# Reading an antibody interface against a DUF5615 protein

The target is a DUF5615 domain-containing protein from Acidobacteriota, possibly one domain of a longer chain. Its binding site combines helical residues, strands and loops, including the C-terminal tail.

Target sequence: MRFLLDENFPLGLIRALQSDGLAADHIITLGWRGASDKRIRERLQDAQIVFFTQDDDFLFGETVAAVVVLSRVRQSRTLKERIEIWRKAGRDLAQTSGVERLFELTDEGVLLPWQDAPSRS

Starting antibody Fv: VH: EVQLVESGGGLVQPGGSLRLSCAASGFTLRNSGMHWVRQAPGKGLEWVAYIRALGGITSYADSVKGRFTISADTSKNTAYLQMNSLRAEDTAVYYCARQSVYSKIGNGITISLSMDYWGQGTLVTVSS VL: DIQMTQSPSSLSASVGDRVTITCRASQSIKRGLAWYQQKPGKAPKLLIYSADKLQSGVPSRFSGSRSGTDFTLTISSLQPEDFATYYCQQQGLRSSTFGQGTKVEIK

The predicted pose of the binder on its target:
Amino acid sequence: MRFLLDENFPLGLIRALQSDGLAADHIITLGWRGASDKRIRERLQDAQIVFFTQDDDFLFGETVAAVVVLSRVRQSRTLKERIEIWRKAGRDLAQTSGVERLFELTDEGVLLPWQDAPSRS
Amino acid sequence: EVQLVESGGGLVQPGGSLRLSCAASGFTLRNSGMHWVRQAPGKGLEWVAYIRALGGITSYADSVKGRFTISADTSKNTAYLQMNSLRAEDTAVYYCARQSVYSKIGNGITISLSMDYWGQGTLVTVSS
Amino acid sequence: DIQMTQSPSSLSASVGDRVTITCRASQSIKRGLAWYQQKPGKAPKLLIYSADKLQSGVPSRFSGSRSGTDFTLTISSLQPEDFATYYCQQQGLRSSTFGQGTKVEIK
């Protein structure tokens, strides 16, 4: 499991996740600042990736193998508060069995899994 | 099979109140989002409200904020729209619609955020 | 606030015609647009999601496309069952905006 942080996340979150023993990369530190959605999507074909993003519309209609976390943590929170919320989410995700593929992270720090479309079992 | 059945529509005077129900089957409402969409006679579709039952997250169109409340009872697999301070311009057929978030494709997912299943609608008439 | 401007408001066409309906977003919504068909007295039916993806069970004569903030629904060869009103919708996580609709009538 390796976290990938979209470019709008603070760089300090990398170190915070790493201090919890979690592997993490950031779009900016990979040199992908302003990279096309295509390059990011190619990386998201790795099922070992957990992608943190606030921009859900760039994923419309595309197939991704990574776990996606749609963060709704308010920018009005302090940097310290936001980092702690995301850091806890990272720890919680690292301890799951990994059956869910899409999560919404609320401003209160709750990971809400999304139900897929109904399918026959 | 996914089904949505609205009920609770009727005739009500201006300033009155009405509660609509949307009974869901074929999926678990707790794990889903639900929209209310209305259509005035001879007019187009207007989004009204949304609830994500897990987490109790709601949002409303500006035209109904403060007057309408969306809720869900997950034990009954049912969503509700409480409509207060009704006005003539609230006269419409009210639909509930399920939010489709993603489909599983092979080892991946495809995100959509569309309204894939709709109820039949229930008519609300606000008239004196 | 995103507004969706749909055109035309109505059109007349014959069976077999190629029909094109357009929808313009007031700002970028990337690919976040859906198309619905509604027949009189019935609920809307999803046709196209994410600008150009065909919903399961929808005939292949329906297609969608995007150019910037301009979106197009195309019916390649109109069938008798396609006479209906069509709506575009801005796809949002917790909200939505519909276009005003396009009524497709028999000529």
């Amino acid at each position: 499991m390796r976290f990938l942080l979209d470019e709008n996340f603070p760089l300090g979150l990398i170190r915070a996740l790493q201090s919890d023993g979690l592997a993490a990369d950031h779009i900016i530190t990979l040199g992908w600042r302003g990279a096309s959605d295509k390059r990011i999507r190619e990386r998201l074909q790795d099922a070992q990736i957990v992608f943190f993003t606030q921009d859900d519309d760039f994923l419309f209609g595309e197939t991704v193998a990574a776990v996606v976390v749609l963060s709704r943590v308010r920018q009005s929170r302090t940097l310290k508060e936001r980092i702690e919320i995301w850091r806890k989410a990272g720890r919680d995700l690292a301890q799951t069995s990994g059956v869910e593929r899409l999560f919404e992270l609320t401003d209160e720090g709750v990971l809400l899994p999304w139900q897929d479309a109904p399918s026959r079992s | 099979e996914v089904q949505l059945v609205e009920s609770g529509g009727g005739l009500v005077q201006p300033g009155g109140s009405l509660r609509l129900s949307c009974a869901a089957s074929g999926f678990t409402l707790r794990n889903s989002g639900m929209h209310w969409v209305r259509q005035a006679p001879g007019k187009g579709l207007e989004w009204v409200a949304y609830i994500r039952a897990l987490g109790g997250i709601t949002s409303y169109a500006d035209s109904v904020k403060g007057r309408f409340t969306i809720s869900a009872d997950t034990s009954k697999n049912t969503a509700y729209l409480q409509m207060n301070s009704l006005r003539a311009e609230d006269t419409a057929v009210y639909y509930c619609a399920r939010q489709s978030v993603y489909s599983k494709i092979g080892n991946g997912i495809t995100i959509s955020l569309s309204m894939d299943y709709w109820g039949q609608g229930t008519l609300v008439t606000v008239s004196s | 606030d995103i507004q969706m401007t749909q055109s035309p408001s109505s059109l007349s066409a014959s069976v077999g015609d190629r029909v094109t309906i357009t929808c313009r977003a007031s700002q970028s919504i990337k690919r976040g647009l859906a198309w619905y068909q509604q027949k009189p007295g019935k609920a809307p039916k999803l046709l196209i999601y994410s600008a150009d993806k065909l919903q399961s069970g929808v005939p292949s004569r329906f297609s969608g496309s995007r150019s910037g903030t301009d979106f197009t629904l195309t019916i390649s060869s109109l069938q008798p069952e396609d006479f209906a009103t069509y709506y575009c919708q801005q796809q949002g996580l917790r909200s939505s905006t519909f276009g005003q609709g396009t009524k497709v009538e028999i000529k």

Every structure here is computed, and each effect reflects how a structure prediction rates the interface, with nothing measured. Antibody residues are marked VH or VL and numbered sequentially along each chain; all others belong to the target. Each step is compared with the baseline, the best design up to that point.

## VH G55T, Y102H and S112R

What happens when one CDR-H2 and two CDR-H3 residues change together? The variant is predicted to bind far worse, with no reliable placement on the target.

In the baseline, VH Y102 lies against L102, W114, Q115 and D116 and shares a backbone hydrogen bond with A117. Histidine may cover that surface poorly. VH G55 and VH S112 only graze L112 and F60, respectively, but their larger replacements could crowd the site.

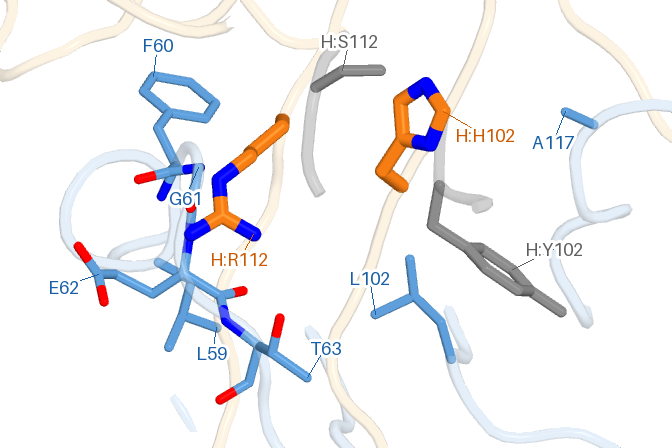
VH Y102H and S112R, overlaid on the earlier pose near target L59, F60 and L102, with old side chains gray, new ones orange and target residues blue. Throughout, dashed lines are the polar contacts of just the one model drawn; the text follows the consensus of the predictions, so the two can differ.

## VH Y102G and S112T

How does the design fare with glycine at VH 102 and threonine at VH 112? This pair is expected to hurt.

Glycine gives up the tyrosine's broad contacts and merely brushes D116 and A117. Threonine stays as marginal to F60 as serine is, so the missing ring is the likelier cause.

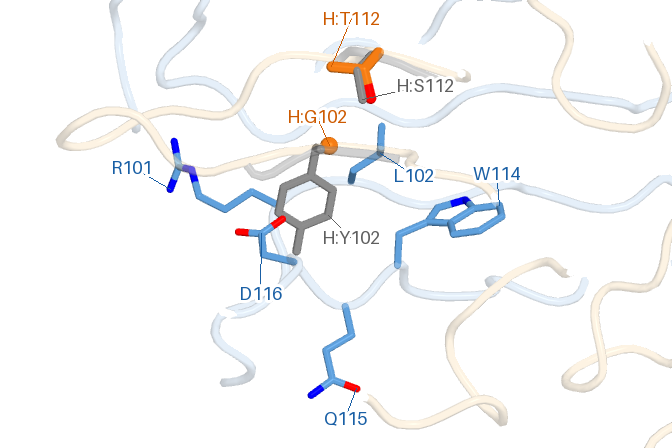
VH Y102G and S112T, with target R101, L102, W114, Q115 and D116.

## VH G108M with VL G32W and R94H

What if two glycines gain side chains and an arginine becomes histidine? The calculation strongly disfavors the combination and finds no convincing pose.

VH G108 originally skims T63, V64, A65 and R101, and VL G32 skims F60, where tryptophan might not fit. VL R94 forms a salt bridge with E104 that a mostly neutral histidine would struggle to keep. The three effects cannot be separated.

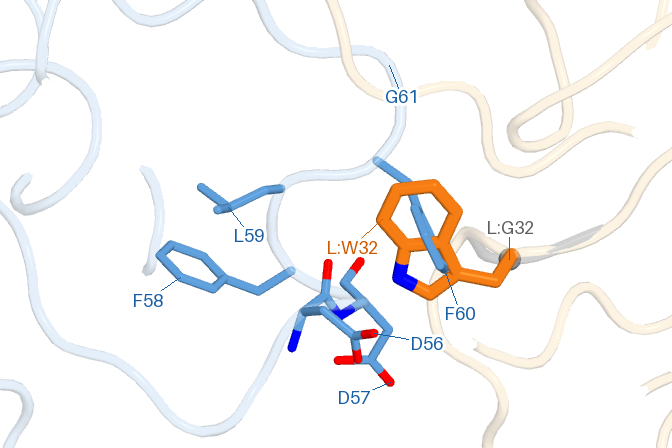
VL G32W, overlaid on the earlier pose beside target D56 through G61.

## VH L54I with VL Q91K and R94Y

Does a leucine-to-isoleucine swap in CDR-H2, joined by two CDR-L3 mutations, help or hurt? It is expected to hurt, and the binding mode becomes uncertain.

In the baseline, VH L54 rests on L112 and P113, VL Q91 meets F60, and VL R94 pairs with E104. Putting lysine's charge against a phenylalanine could be costly, though nothing singles it out.

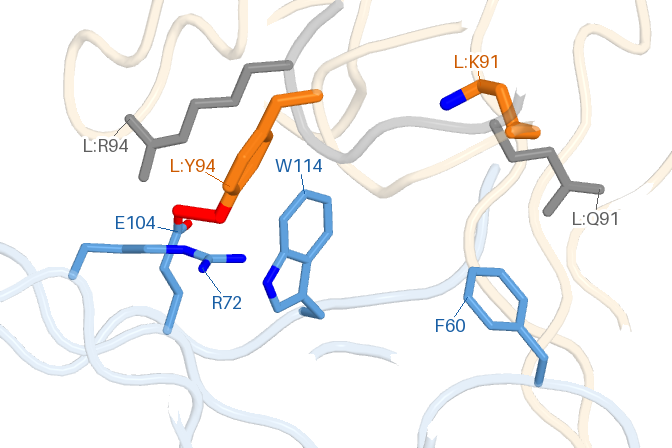
VL R94Y and Q91K, with target F60, R72, E104 and W114.

## VH G55A and V101H

What do alanine in CDR-H2 and histidine in CDR-H3 do? Predicted binding is worse, and the complex cannot be modelled reliably.

VH V101 supplies a compact nonpolar contact with W114, which a larger, more polar ring may disturb. VH G55 has little contact with L112, but glycine can permit backbone turns that other residues resist.

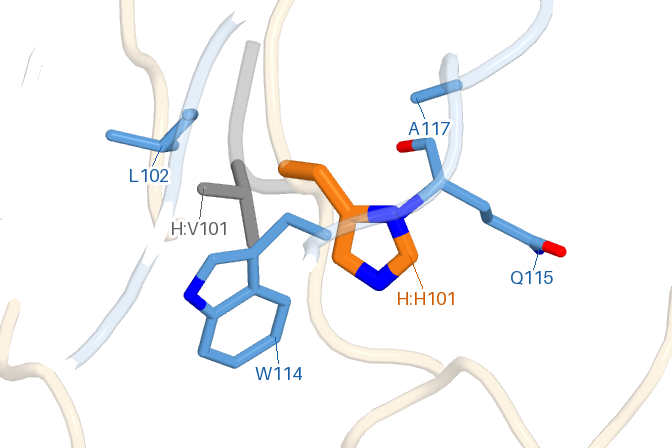
VH V101H, with target L102, W114, Q115 and A117.

## VH R52M and VL L93Y

What follows from methionine in CDR-H2 and tyrosine in CDR-L3? They are expected to hurt badly, leaving no trustworthy pose.

VH R52 forms a salt bridge with E104, hydrogen-bonds to the backbone of L112 and P113, and leans on L112 and W114. Methionine cannot reproduce those polar bonds. VL L93 also touches W114, where tyrosine may be too bulky.

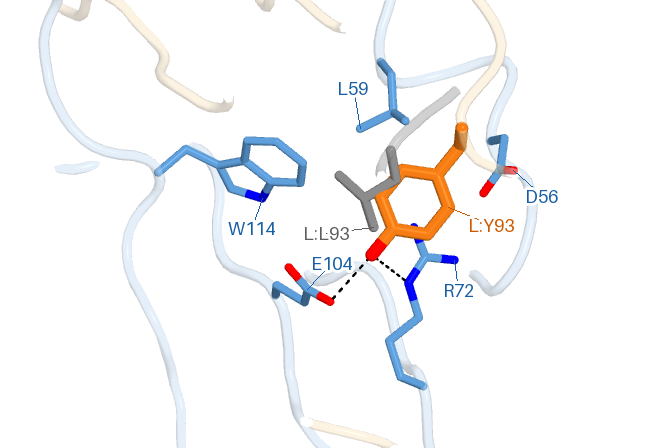
VL L93Y, with target D56, L59, R72, E104 and W114.

## VH R98W and I111E with VL K30H

How does the calculation treat tryptophan and glutamate in CDR-H3 alongside histidine in CDR-L1? It disfavors them heavily and settles on no dependable arrangement.

VH I111 sits among L59, F60 and L102, a greasy patch where burying glutamate should be expensive. The step also replaces VH R98, which touches P118, and VL K30, which pairs with D55 and contacts D57.

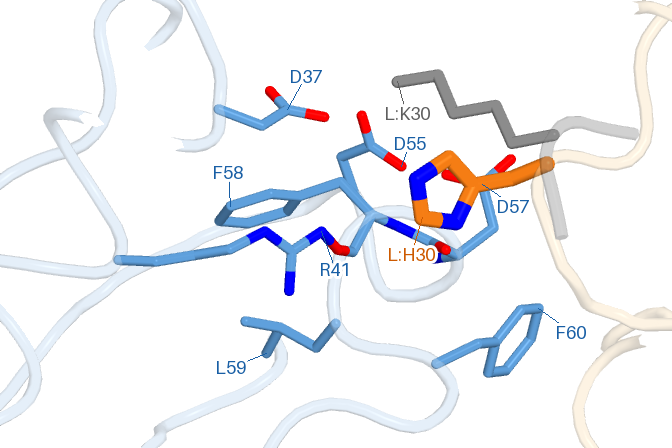
VL K30H, overlaid on the earlier pose near target D37, D55, D57 and F60.

## VH Y102M and K104H with VL K30H

What if VL K30H accompanies a different CDR-H3 pair? This design is predicted to bind much worse, and its placement is unresolved.

Methionine lacks the flat ring that VH Y102 spreads across the tail, and VL K30H again removes a positive charge beside D55 and D57. VH K104 has only a glancing contact with D116, making it a less obvious suspect.

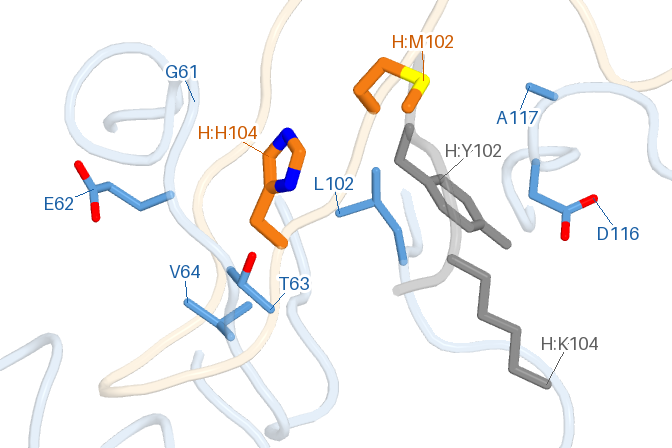
VH Y102M and K104H, overlaid on the earlier pose with target L102, D116 and A117.

## VH G26M and I109L with VL L93R

How do mutations spread over CDR-H1, CDR-H3 and CDR-L3 fare? The calculation disfavors them by a wide margin, without a credible pose.

VH G26 has no steady target contact. VH I109 bonds backbone to backbone with V64 and touches R101, roles leucine could plausibly keep. Arginine in place of VL L93 would put charge at a nonpolar W114 contact, one possible explanation.

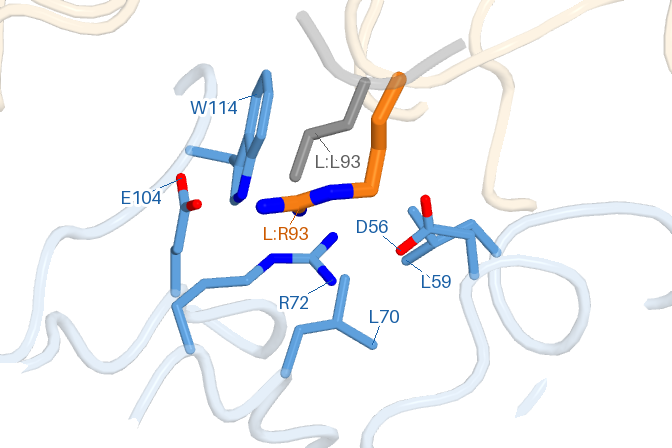
VL L93R, with target L59, R72, E104 and W114.

## VH G108K and I111F with VL R94Y

What happens when lysine and phenylalanine enter CDR-H3 together with VL R94Y? The design is predicted to bind better, and all three mutations join the baseline.

VH K108 hydrogen-bonds to Q45 and lies along V64 and A65, which glycine only skims. VH F111 keeps L59 and L102, gives up F60, and reaches F58, V64 and V68, apparently filling the hydrophobic patch more fully. VL Y94 trades the E104 salt bridge for a hydrogen bond and removes a positive charge near R72.

Elsewhere, VL L93 gains contact with L59, while VH R52 stops resting against L112. Since VL R94Y also appears in an earlier disfavored set, its own contribution remains unknown.

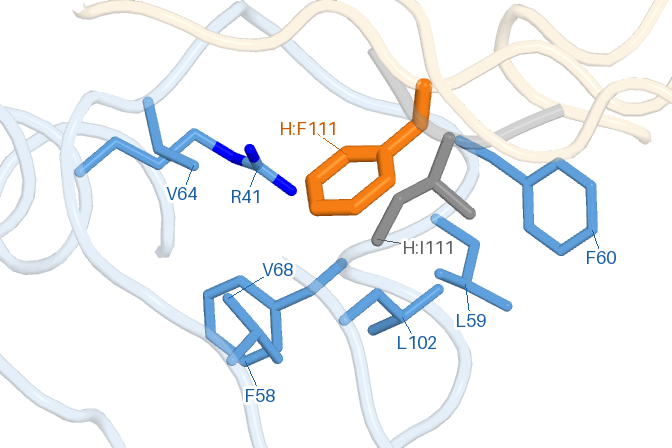
VH I111F, with target F58, L59, F60, V64, V68 and L102.

## VH K104L and I109L

What do two leucines in CDR-H3 do to the new baseline? They are expected to help, and both are carried forward.

In this baseline VH K104 hydrogen-bonds to the V99 backbone. Leucine loses that bond but keeps the D116 contacts and adds R101, perhaps using the nonpolar stem of that arginine. VH L109 preserves isoleucine's contacts with V64 and R101.

VH N107 gains a hydrogen bond to R101 and VL R31 reaches E62, while VH F111 loses V64 and VL K30 loses a salt bridge with D37.

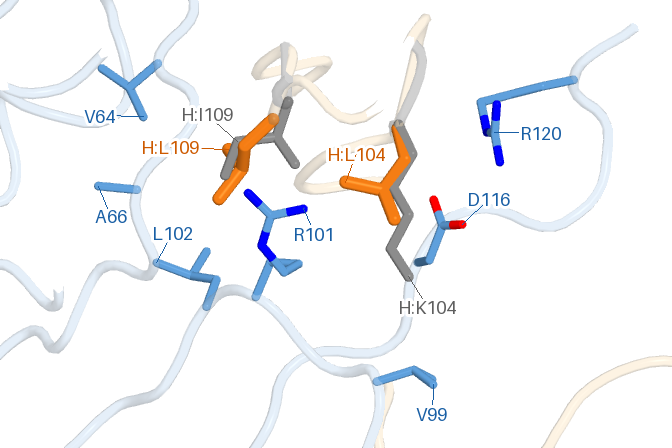
VH I109L and K104L, with target V64, V99, R101 and D116.

## VH L54D, S103Q and L104K

What if lysine returns to VH 104, along with aspartate at VH 54 and glutamine at VH 103? Predicted binding is far worse.

VH D54 keeps L112 but loses P113, and its charge probably suits that nonpolar surface poorly. VH K104 retains D116 but gives up R101, while VH Q103, like serine, hardly engages D116 or A117. VH N107 loses a bond to R101 and VL R31 loses F60. A few gains, including a VH S32 hydrogen bond to Q115, apparently do not compensate.

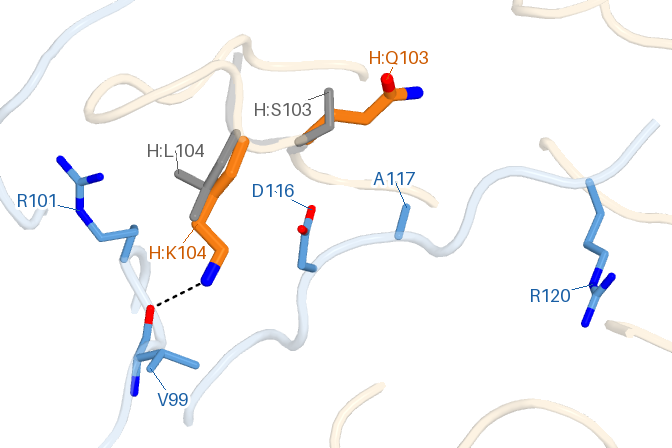
VH L104K and S103Q, with target V99, R101, D116, A117 and R120.

## VH R98Y with VL K30M and L93G

How does the design respond to tyrosine in CDR-H3, methionine in CDR-L1 and glycine in CDR-L3? The set is expected to hurt greatly, and no pose is well supported.

Glycine removes the VL L93 side chain that spans L59 and W114. VL K30 lies against D57 and F60, and methionine takes away its charge near the aspartate. VH R98 only brushes A117 and P118 here.

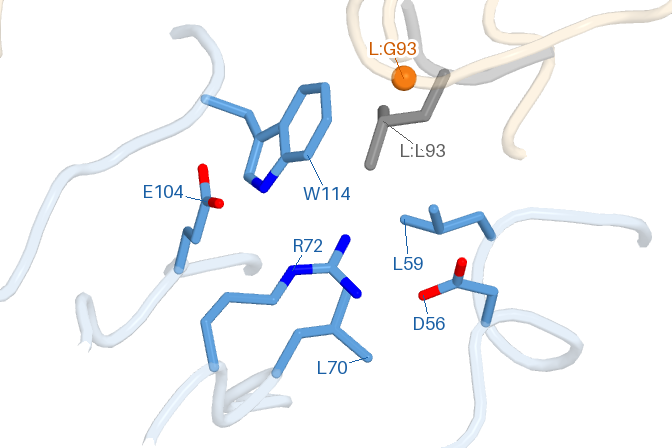
VL L93G, with target L59, R72, E104 and W114.

## VH Y50F and T110K with VL S56R

What comes of removing a CDR-H2 hydroxyl and adding two positive charges? The calculation favors the trio, which becomes the baseline.

VL R56 hydrogen-bonds to the R120 backbone, whereas serine makes no lasting contact, so its longer reach may matter. VH F50 stays peripheral to W114 and VH K110 keeps threonine's contact with T63, so contacts say little about those two.

VH R98 gains A117, and VH K108 gains V64 and A65. Meanwhile, VH L104 loses R101 and its backbone bond to D116, and VH N107 loses a bond to R101.

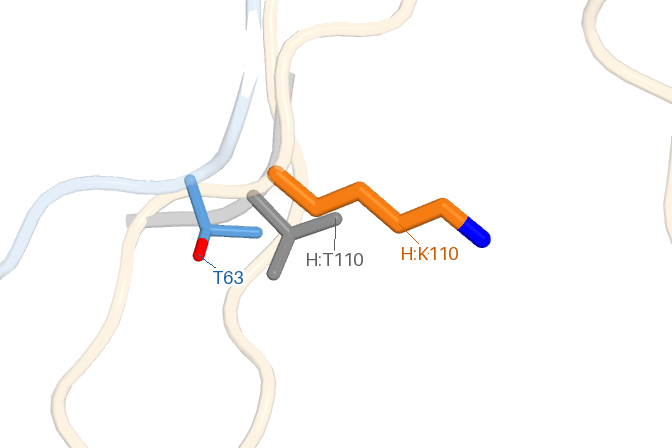
VH T110K beside target T63.

## VH L109V and F111I

What is the effect of two smaller hydrophobic residues in CDR-H3? They are predicted to bind worse, so the baseline stands.

VH V109 keeps the backbone bond to V64 and the R101 contact but no longer nestles against V64. VH I111 touches only L59, where phenylalanine covers F58, L59 and V64. VH K108 also loses A65. Although VH Y102 gains a bond to the R101 backbone, the patch appears underfilled.

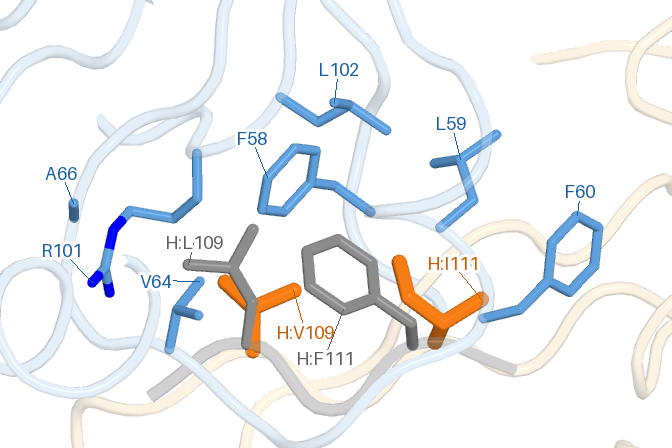
VH L109V and F111I, with target F58, L59, V64 and R101.

## The resulting design

The best design carries VH Y50F, K104L, G108K, I109L, T110K and I111F, plus VL S56R and R94Y. It is predicted to bind far better than the start, with a confidently modelled interface.

Final sequence: VH: EVQLVESGGGLVQPGGSLRLSCAASGFTLRNSGMHWVRQAPGKGLEWVAFIRALGGITSYADSVKGRFTISADTSKNTAYLQMNSLRAEDTAVYYCARQSVYSLIGNKLKFSLSMDYWGQGTLVTVSS VL: DIQMTQSPSSLSASVGDRVTITCRASQSIKRGLAWYQQKPGKAPKLLIYSADKLQRGVPSRFSGSRSGTDFTLTISSLQPEDFATYYCQQQGLYSSTFGQGTKVEIK

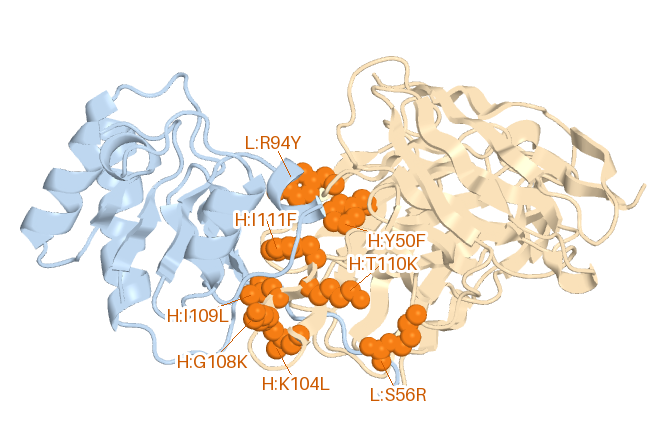
The final complex, with the target pale blue, the antibody pale orange and side chains that differ from the start as orange spheres.

## What this target wants from a binder

Because mutations come in groups, these preferences are inferences. The predictions favor ample hydrophobic side chains against F58, L59 and V64, namely phenylalanine at VH 111 and leucine at VH 109. Around W114 and the tail, they favor keeping tyrosine at VH 102, valine at VH 101 and leucine at VL 93, with leucine at VH 54 against L112 and P113.

The favored polar partners are VH R52 and VL Y94 for E104, VL K30 for D57, VH K108 for Q45 and VL R56 for the R120 backbone. The calculations argue against removing the VH Y102 ring, stripping the charge from VH R52 or VL K30, shrinking the hydrophobic contacts, or placing charged groups on the nonpolar patches.